Scientist: The target is a Geodermatophilaceae protein of the glyoxalase/bleomycin resistance protein/dioxygenase superfamily, possibly a single domain: MRAGDLYHVGIVTDDLDGVRDEMSELLGYEWTQEVTARTAVCLLGVDTALDLRLVYSRTTPRVELVASLPGNPVWTPAGGSGVHHLGYWSDDLAADRAELEERGFVAEALGQEPGGPAMWGYFAREGAPRIELVSRAMQEYMEQSWRA

The starting antibody Fv is: VH: DVQLQESGPSLVKPSQTLSLTCSVTGDTNIFDQWSWIRKFPGNRLEYMGYVDFMDGPAYNPSLKSRISITRDTSKNQYYLDLNSVTTEDTATYYCANDNLLYWGQGTLVTVSA VL: DIVLTQSPATLSVTPGNSVSLSCRASQSVGNSLHWYQQKSHESPRLLIKYATTLESGIPSRFSGSGSGTDFTLSINSVETEDFGMYFCQQGIAVLITFGGGTKLEIK

Predicted complex (target, then binder):
């Protein structure tokens, strides 16, 4: 995990359409097609499925807008700046996770089938930015989606 | 909006492999998941599994030894293979996406000697 | 597996009357409970998502209530096109499960 692997800033919002429209009008952001996907997640140690709704900016630096999930402790809008997480590509998610956990980060959410390998994850520690790790195995598919 | 349509044989003999195709048109994206669901005589619905953009299928554990769900992104087609079928596999088979928002019309498959 | 138990299995009603259909989960599903209608020779049609949210294009005579383990689909003033099967579905677990269905038929 390196500074050059930062590929998006994530924002979780109660009003995805409104935030998207305002950022388009005010700042000139252009957006991919909206994605809605039922996603297997180990959420705070519990295997579950979430319906995630999100868009990415086509413009760089890349922004991800994610709809909040009511009552969910992870997919809730961030206070202050409004930035929810910083997203990094990871060449070895298991190793990067181990390094983050050694430094006191906790895995809040892992994108994985029950018993399977994590393909992405959110990691938090009090006083630090929330970090998302995303396996580089996903990079080509995500970049293809952004170009479409 | 998305349109889905199942195709394949309506009659399969016991011990053979049931093979179905889901053809998808409309507004899709690379992160879509494509599911197979079946309805037995007597109206019981069973979720069979899905395939996603990483070709990482997830299957109902009760079917895991017999089922394969695959895709051909270039044709926008999704495939169900169910091996070693018995008469208990007689059902109407559906494909679906978008958290089961869009469904195909369904295809009845009868397993009979 | 999360078992969804629907009751009654069959509900006979005269058009114009109101009905309620029950779905009970073997463990909490939060609000991740969805309702489908299926008429003869048709595919399932989503009516209610997340227990209470009416899907676009569904008539307002349909409504949903409940959370956790007990859920209700209500049809206010049943119309002749409403007869058919009704299923609940939980989505909180990775393995999706459906209820056994309620058949709504003309009395």
């Amino acid at each position: 995990m390196r500074a050059g692997d930062l590929y998006h800033v994530g924002i979780v919002t109660d009003d995805l359409d409104g935030v998207r429209d305002e950022m388009s009008e005010l700042l000139g952001y252009e957006w991919t097609q909206e994605v809605t996907a039922r996603t297997a997640v180990c959420l705070l140690g519990v295997d579950t499925a979430l319906d995630l709704r999100l868009v990415y900016s086509r413009t760089t630096p890349r922004v991800e807008l994610v709809a909040s999930l009511p009552g969910n402790p992870v997919w809730t809008p961030a206070g202050g700046s409004g930035v929810h997480h910083l997203g990094y590509w990871s060449d070895d998610l298991a190793a990067d996770r181990a390094e983050l956990e050694e430094r006191g980060f906790v895995a809040e959410a892992l994108g994985q089938e029950p018993g399977g390998p994590a393909m992405w994850g959110y990691f938090a520690r009090e006083g630090a930015p929330r970090i998302e790790l995303v396996s580089r195995a996903m990079q080509e598919y995500m970049e293809q989606s952004w170009r479409a | 909006d998305v349109q889905l349509q199942e195709s394949g044989p309506s009659l399969v003999k016991p011990s053979q492999t049931l093979s179905l195709t889901c053809s998808v048109t409309g507004d899709t994206n690379i992160f879509d998941q494509w599911s197979w669901i079946r309805k037995f005589p007597g109206n019981r619905l069973e979720y069979m599994g899905y395939v996603d953009f990483m070709d990482g299928p997830a299957y109902n554990p009760s079917l895991k030894s017999r089922i394969s769900i695959t895709r051909d992104t270039s044709k926008n087609q999704y495939y169900l293979d169910l091996n070693s079928v018995t008469t208990e596999d007689t059902a109407t088979y559906y494909c679906a996406n978008d958290n089961l928002l869009y469904w195909g019309q369904g295809t009845l498959v009868t397993v009979s000697a | 597996d999360i078992v969804l138990t629907q009751s009654p299995a069959t509900l006979s009603v005269t058009p114009g009357n109101s009905v309620s259909l029950s779905c009970r989960a073997s463990q909490s599903v939060g609000n991740s409970l969805h309702w489908y209608q299926q008429k003869s020779h048709e595919s399932p049609r989503l009516l209610i998502k997340y227990a209470t949210t009416l899907e676009s294009g569904i008539p307002s005579r349909f409504s949903g209530s409940g959370s956790g383990t007990d859920f209700t689909l209500s049809i206010n003033s049943v119309e002749t096109e409403d007869f058919g099967m009704y299923f609940c579905q939980q989505g909180i677990a990775v393995l999706i499960t459906f209820g056994g269905g309620t058949k709504l038929e003309i009395k």

Where do they meet?

Colleague: VH covers a target helix bearing M138, Y141 and M142, and reaches loop residue E113. VL meets the target strand carrying T48, A49 and D51. Both chains converge on R38, another strand residue. Numbering is sequential along each chain, and residues without a VH or VL label are the target's. The structures, and whether binding goes up or down, are computed predictions that no measurement has checked.

Scientist: What happens with VH Y50→R + VL Y50→T?

Colleague: Predicted affinity falls sharply. Originally, VH Y50 hydrogen-bonds to E113, while VL Y50 lies against D51 and hydrogen-bonds to it. Arginine might seem a good partner for glutamate, but this candidate cannot be placed reliably, and neither replacement can be blamed separately.

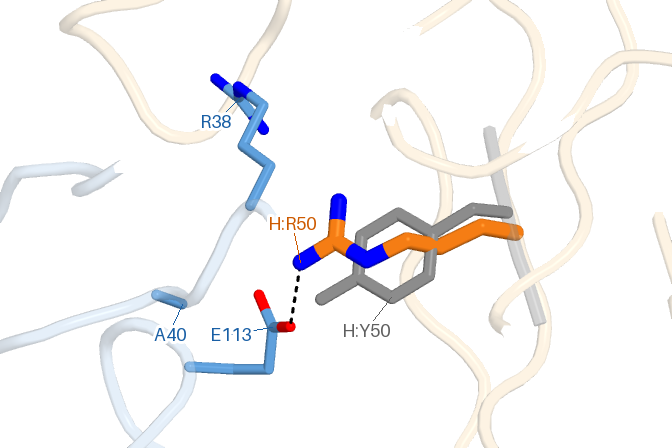
VH Y50→R beside R38, A40 and E113, with the old side chain gray, the new one orange and target residues blue. Each close-up shows one of several predicted models, with close polar atoms joined by dashes; the description keeps to bonds found in a majority of the models.

Scientist: And VL I96→M?

Colleague: It outperforms the start in silico and becomes the incumbent, the design to build on and beat. Both side chains rest against R38 from CDR-L3. Unbranched, flexible methionine may fit the arginine more comfortably. Elsewhere, VH F31 gains contact with Y141, while VH M54 leaves A137 and M138.

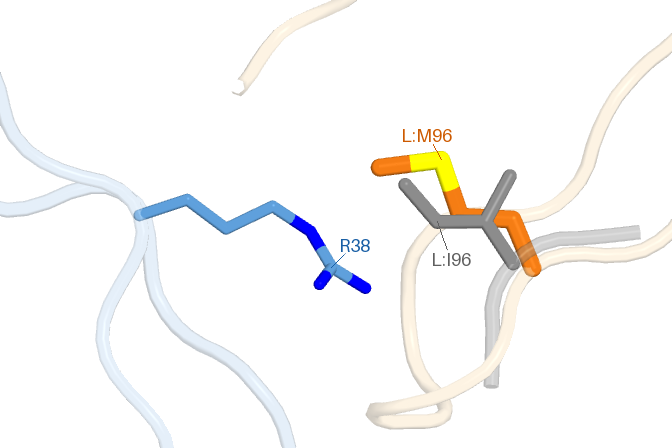
VL I96→M beside target R38.

Scientist: How does VH M54→F + VL I92→K fare?

Colleague: It ranks far lower. In the incumbent, VH M54 contacts Y141, and the VL I92 backbone hydrogen-bonds to T48 and A49. The candidate adds a rigid ring and a positive charge, but without a dependable structure the cause stays unclear.

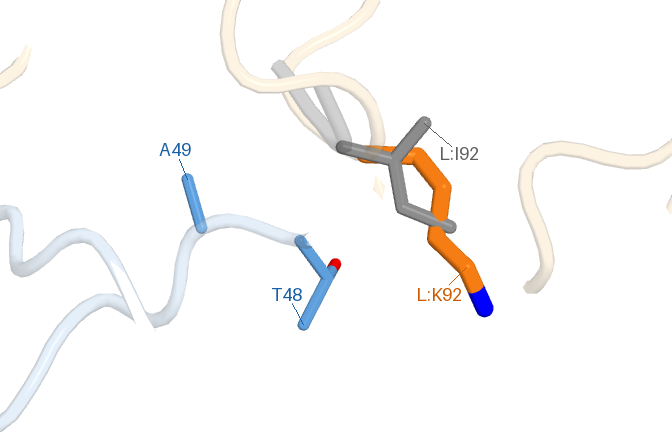
VL I92→K with target T48 and A49.

Scientist: What about VH I30→L + VH F53→L?

Colleague: That is expected to be a much weaker binder. VH I30 touches Y141, Q144 and S145, whereas leucine keeps only S145. VH F53 covers M138 and Y141, whereas leucine merely grazes Y141. VH F31 and VH M54 also lose Y141. The helix apparently needs particular shapes as well as hydrophobicity.

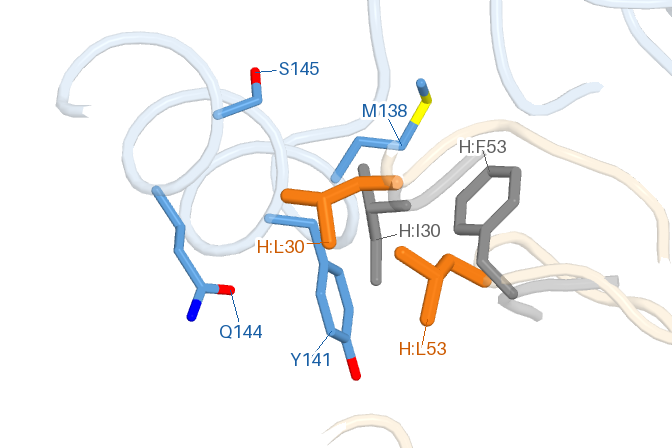
VH I30→L + VH F53→L with target M138, Y141, Q144 and S145.

Scientist: Where does VH F31→I + VL A93→G land?

Colleague: Far below the incumbent in predicted affinity. VH F31 spans V35, Y141, M142 and S145, and the VL A93 backbone hydrogen-bonds to R38. The new arrangement is uncertain. Isoleucine may cover less surface than the ring, or glycine may loosen CDR-L3.

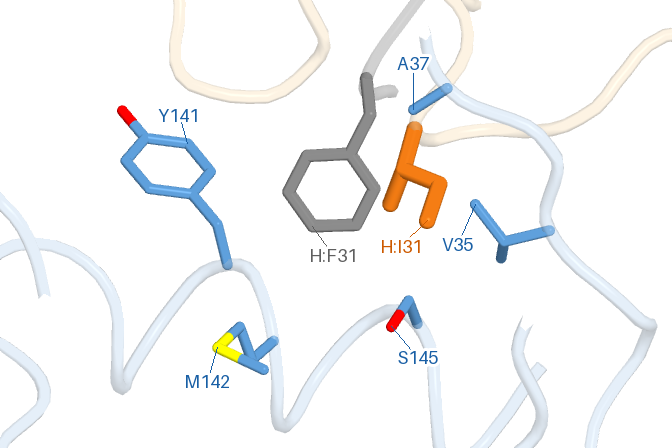
VH F31→I among target V35, A37, Y141, M142 and S145.

Scientist: What comes of VH D52→N + VH M54→F?

Colleague: It underperforms in silico. Asparagine exchanges a like-charge encounter with E113 for a hydrogen bond, and phenylalanine adds M119 and M138 to methionine's Y141 contact. Both look helpful locally. Among other shifts, however, VH I30 loses Q144 and S145, and VH F31 loses Y141, which may outweigh the gains.

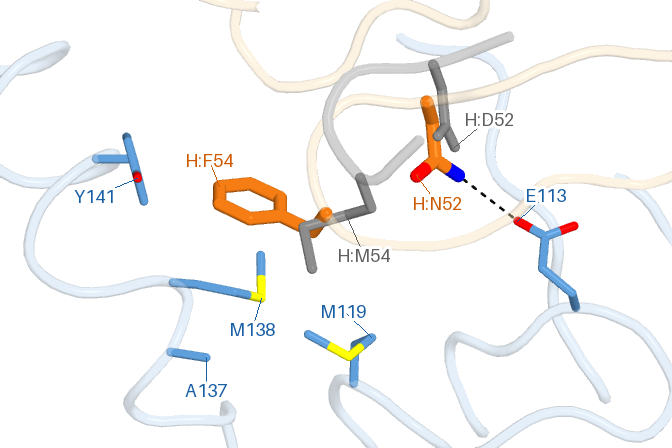
VH D52→N + VH M54→F with target E113, M119, A137, M138 and Y141.

Scientist: And VL A93→S + VL M96→I?

Colleague: Predicted affinity falls. Serine preserves the backbone hydrogen bond to R38, and isoleucine still touches that arginine, but VL V94 loses its backbone bond there and VH F31 loses Y141. Undoing the favorable methionine plausibly contributes, though serine's share is unknown.

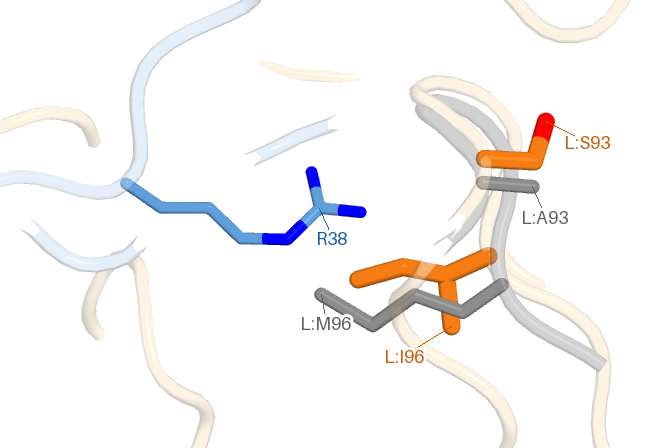
VL A93→S + VL M96→I around target R38.

Scientist: How about VH D98→I + VL V94→Y?

Colleague: This candidate ranks much lower. VH D98, in CDR-H3, lies against R38 and hydrogen-bonds to its backbone, which an isoleucine side chain cannot do. VL V94 bonds to R38 through its own backbone and nestles against A40 and P114, where tyrosine may be too large. No reliable structure emerges to check either idea.

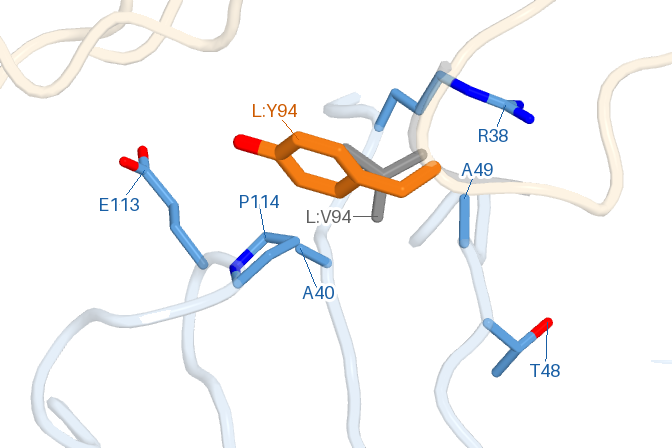
VL V94→Y with target R38, A40, T48, A49, E113 and P114.

Scientist: What does VH Q33→E do?

Colleague: Predicted affinity drops steeply. The CDR-H1 glutamine hydrogen-bonds to the R38 backbone. Glutamate stays against R38 and forms a salt bridge, but loses that bond. Unlike glutamine, its charged side chain cannot donate a hydrogen bond and is costly to bury, so the salt bridge may be a poor exchange.

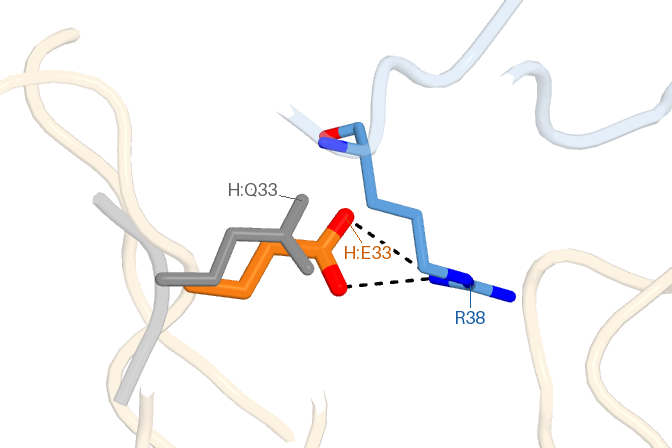
VH Q33→E beside target R38.

Scientist: And VL I92→W + VL V94→Y?

Colleague: It underperforms badly in silico. The original residues supply backbone hydrogen bonds to T48, A49 and R38. Two bulky aromatics could crowd this stretch of CDR-L3, though their placement is unresolved. Both candidates with VL V94→Y fare poorly, but neither isolates it.

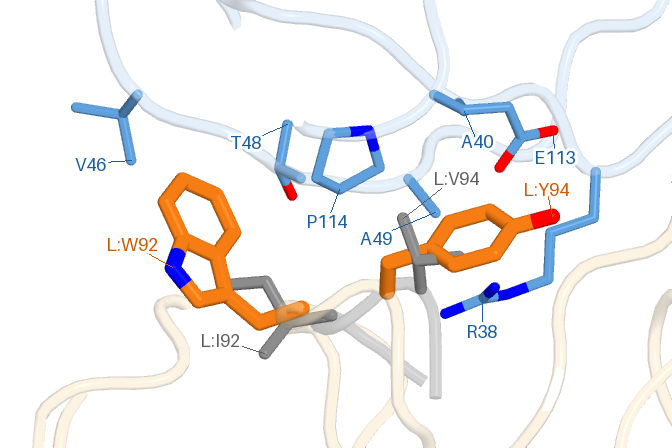
VL I92→W + VL V94→Y with target residues including R38, A40, T48, A49 and P114.

Scientist: What happens with VH P57→K + VL I92→K?

Colleague: Predicted affinity rises, and both replacements join VL M96 in the incumbent. VL K92 keeps isoleucine's backbone bonds to T48 and A49. VH P57 has no persistent target contact, while lysine just brushes E113, perhaps offering some charge attraction. VH Y50 also settles against E113, and VH Q33 gains a hydrogen bond to R38. The credit cannot be divided between the lysines.

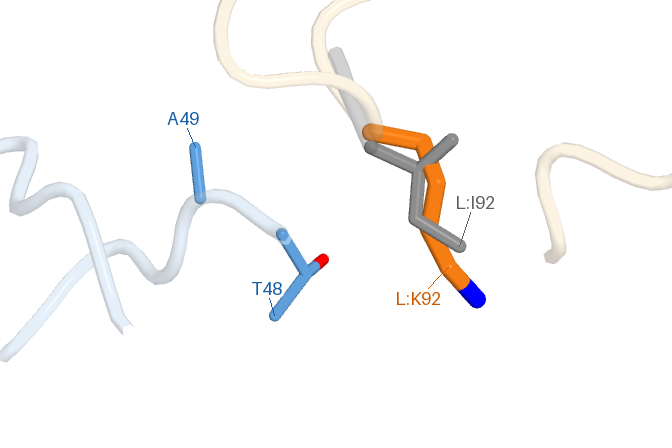
VL I92→K beside target T48 and A49.

Scientist: What about VH D98→L?

Colleague: It is expected to be a far weaker binder. Leucine cannot reproduce aspartate's hydrogen bond to the R38 backbone. The candidate has no trustworthy placement, but this lone replacement suggests that the small polar side chain matters, consistent with the earlier isoleucine result.

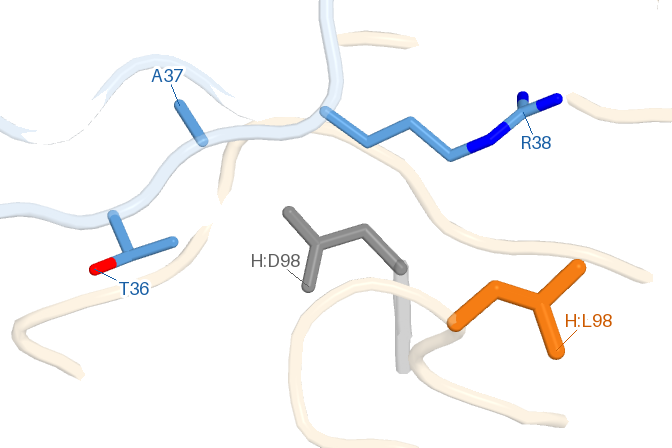
VH D98→L laid onto the earlier design's pose, with target T36, A37 and R38.

Scientist: How does VH D52→S + VH M54→F compare?

Colleague: It ranks higher and becomes the incumbent. Serine makes no lasting target contact but removes a negative charge near E113. Phenylalanine touches M138 and Y141, as methionine now does, while giving up A137. Relieved repulsion and aromatic packing may both help. Yet this phenylalanine also appears in two lower-ranked candidates, one alongside VL K92 and one with the same negative charge removed, so the surrounding sequence seems to matter.

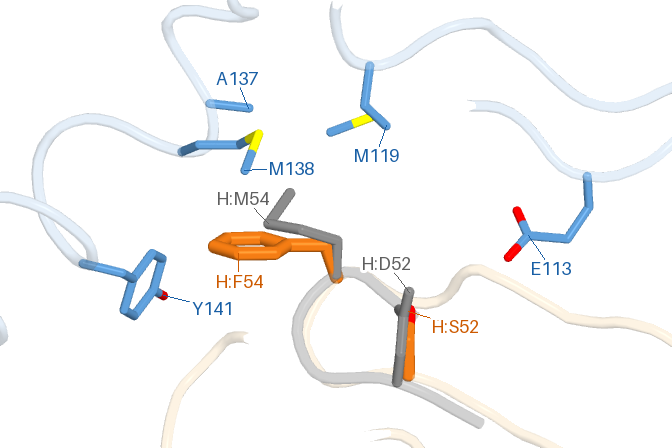
VH D52→S + VH M54→F with target E113, M119, A137, M138 and Y141.

Scientist: And VL Y50→R + VL G91→Q?

Colleague: Predicted affinity falls. Arginine loses tyrosine's hydrogen bond and packing with D51 and finds no stable partner, despite its complementary charge. Glutamine keeps glycine's backbone bond to R38 and adds contact there. Losing D51 is a plausible cost, although the pair leaves that unproven.

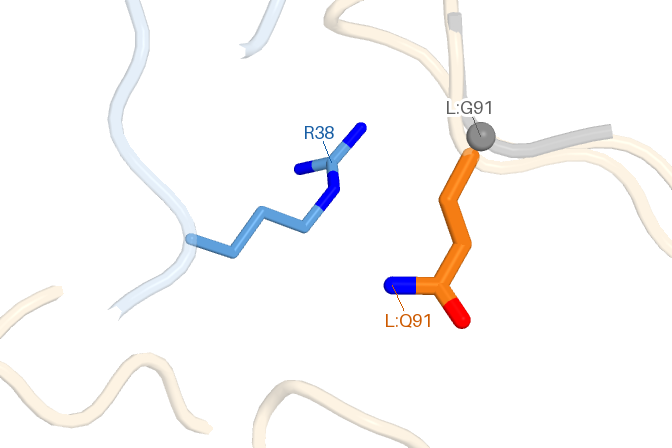
VL G91→Q beside target R38.

Scientist: What comes of VH N29→V + VH F53→Y?

Colleague: It underperforms the incumbent in silico. Valine loses asparagine's faint contact with V35. Tyrosine trades phenylalanine's Y141 contact for M138 and a hydrogen bond to W120. Meanwhile, VH I30 leaves M142, and VH F31 leaves V35 and A37. The new bond may not repay the disturbed CDR-H1 packing.

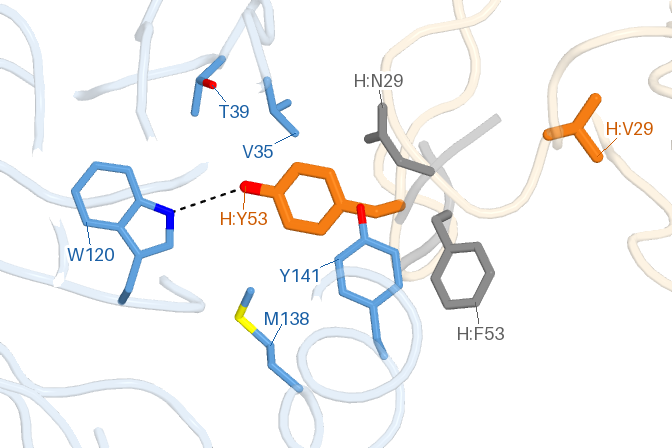
VH N29→V + VH F53→Y with target V35, T39, W120, M138 and Y141.

Scientist: Which design ranks highest overall?

Colleague: The one carrying VH D52→S + VH M54→F + VH P57→K + VL I92→K + VL I96→M. Its interface is modelled confidently, and it is expected to be a much stronger binder than the start: VH: DVQLQESGPSLVKPSQTLSLTCSVTGDTNIFDQWSWIRKFPGNRLEYMGYVSFFDGKAYNPSLKSRISITRDTSKNQYYLDLNSVTTEDTATYYCANDNLLYWGQGTLVTVSA VL: DIVLTQSPATLSVTPGNSVSLSCRASQSVGNSLHWYQQKSHESPRLLIKYATTLESGIPSRFSGSGSGTDFTLSINSVETEDFGMYFCQQGKAVLMTFGGGTKLEIK

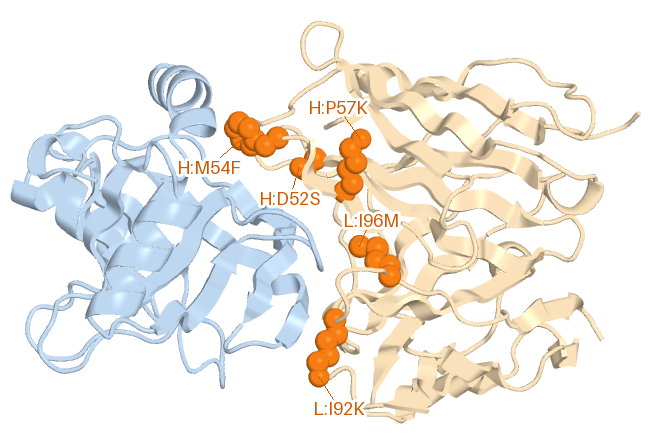
The whole final complex, with the target pale blue, the binder pale orange and side chains differing from the start as orange spheres.

Scientist: So what does this target want from a binder?

Colleague: The predictions favor enclosing R38. VH Q33 and VH D98 supply polar side chains for its backbone, VL G91, VL A93 and VL V94 offer backbone hydrogen bonds, and flexible VL M96 lies alongside. VL K92 holds T48 and A49 through its backbone.

At the helix and nearby V35, they favor branched VH I30 and aromatic VH F31, VH F53 and VH F54. At E113 and D51, they favor hydrogen-bonding tyrosines, VH Y50 and VL Y50, with small neutral VH S52 and positive VH K57 making CDR-H2 less acidic. Many of these preferences rest on paired replacements.

They argue against glutamate at VH 33 and hydrophobic residues at VH 98, and more tentatively against shrinking the helix-facing aromatics or placing a bulky ring at VL 94. A new salt bridge or hydrogen bond does not ensure higher predicted affinity when existing contacts are lost.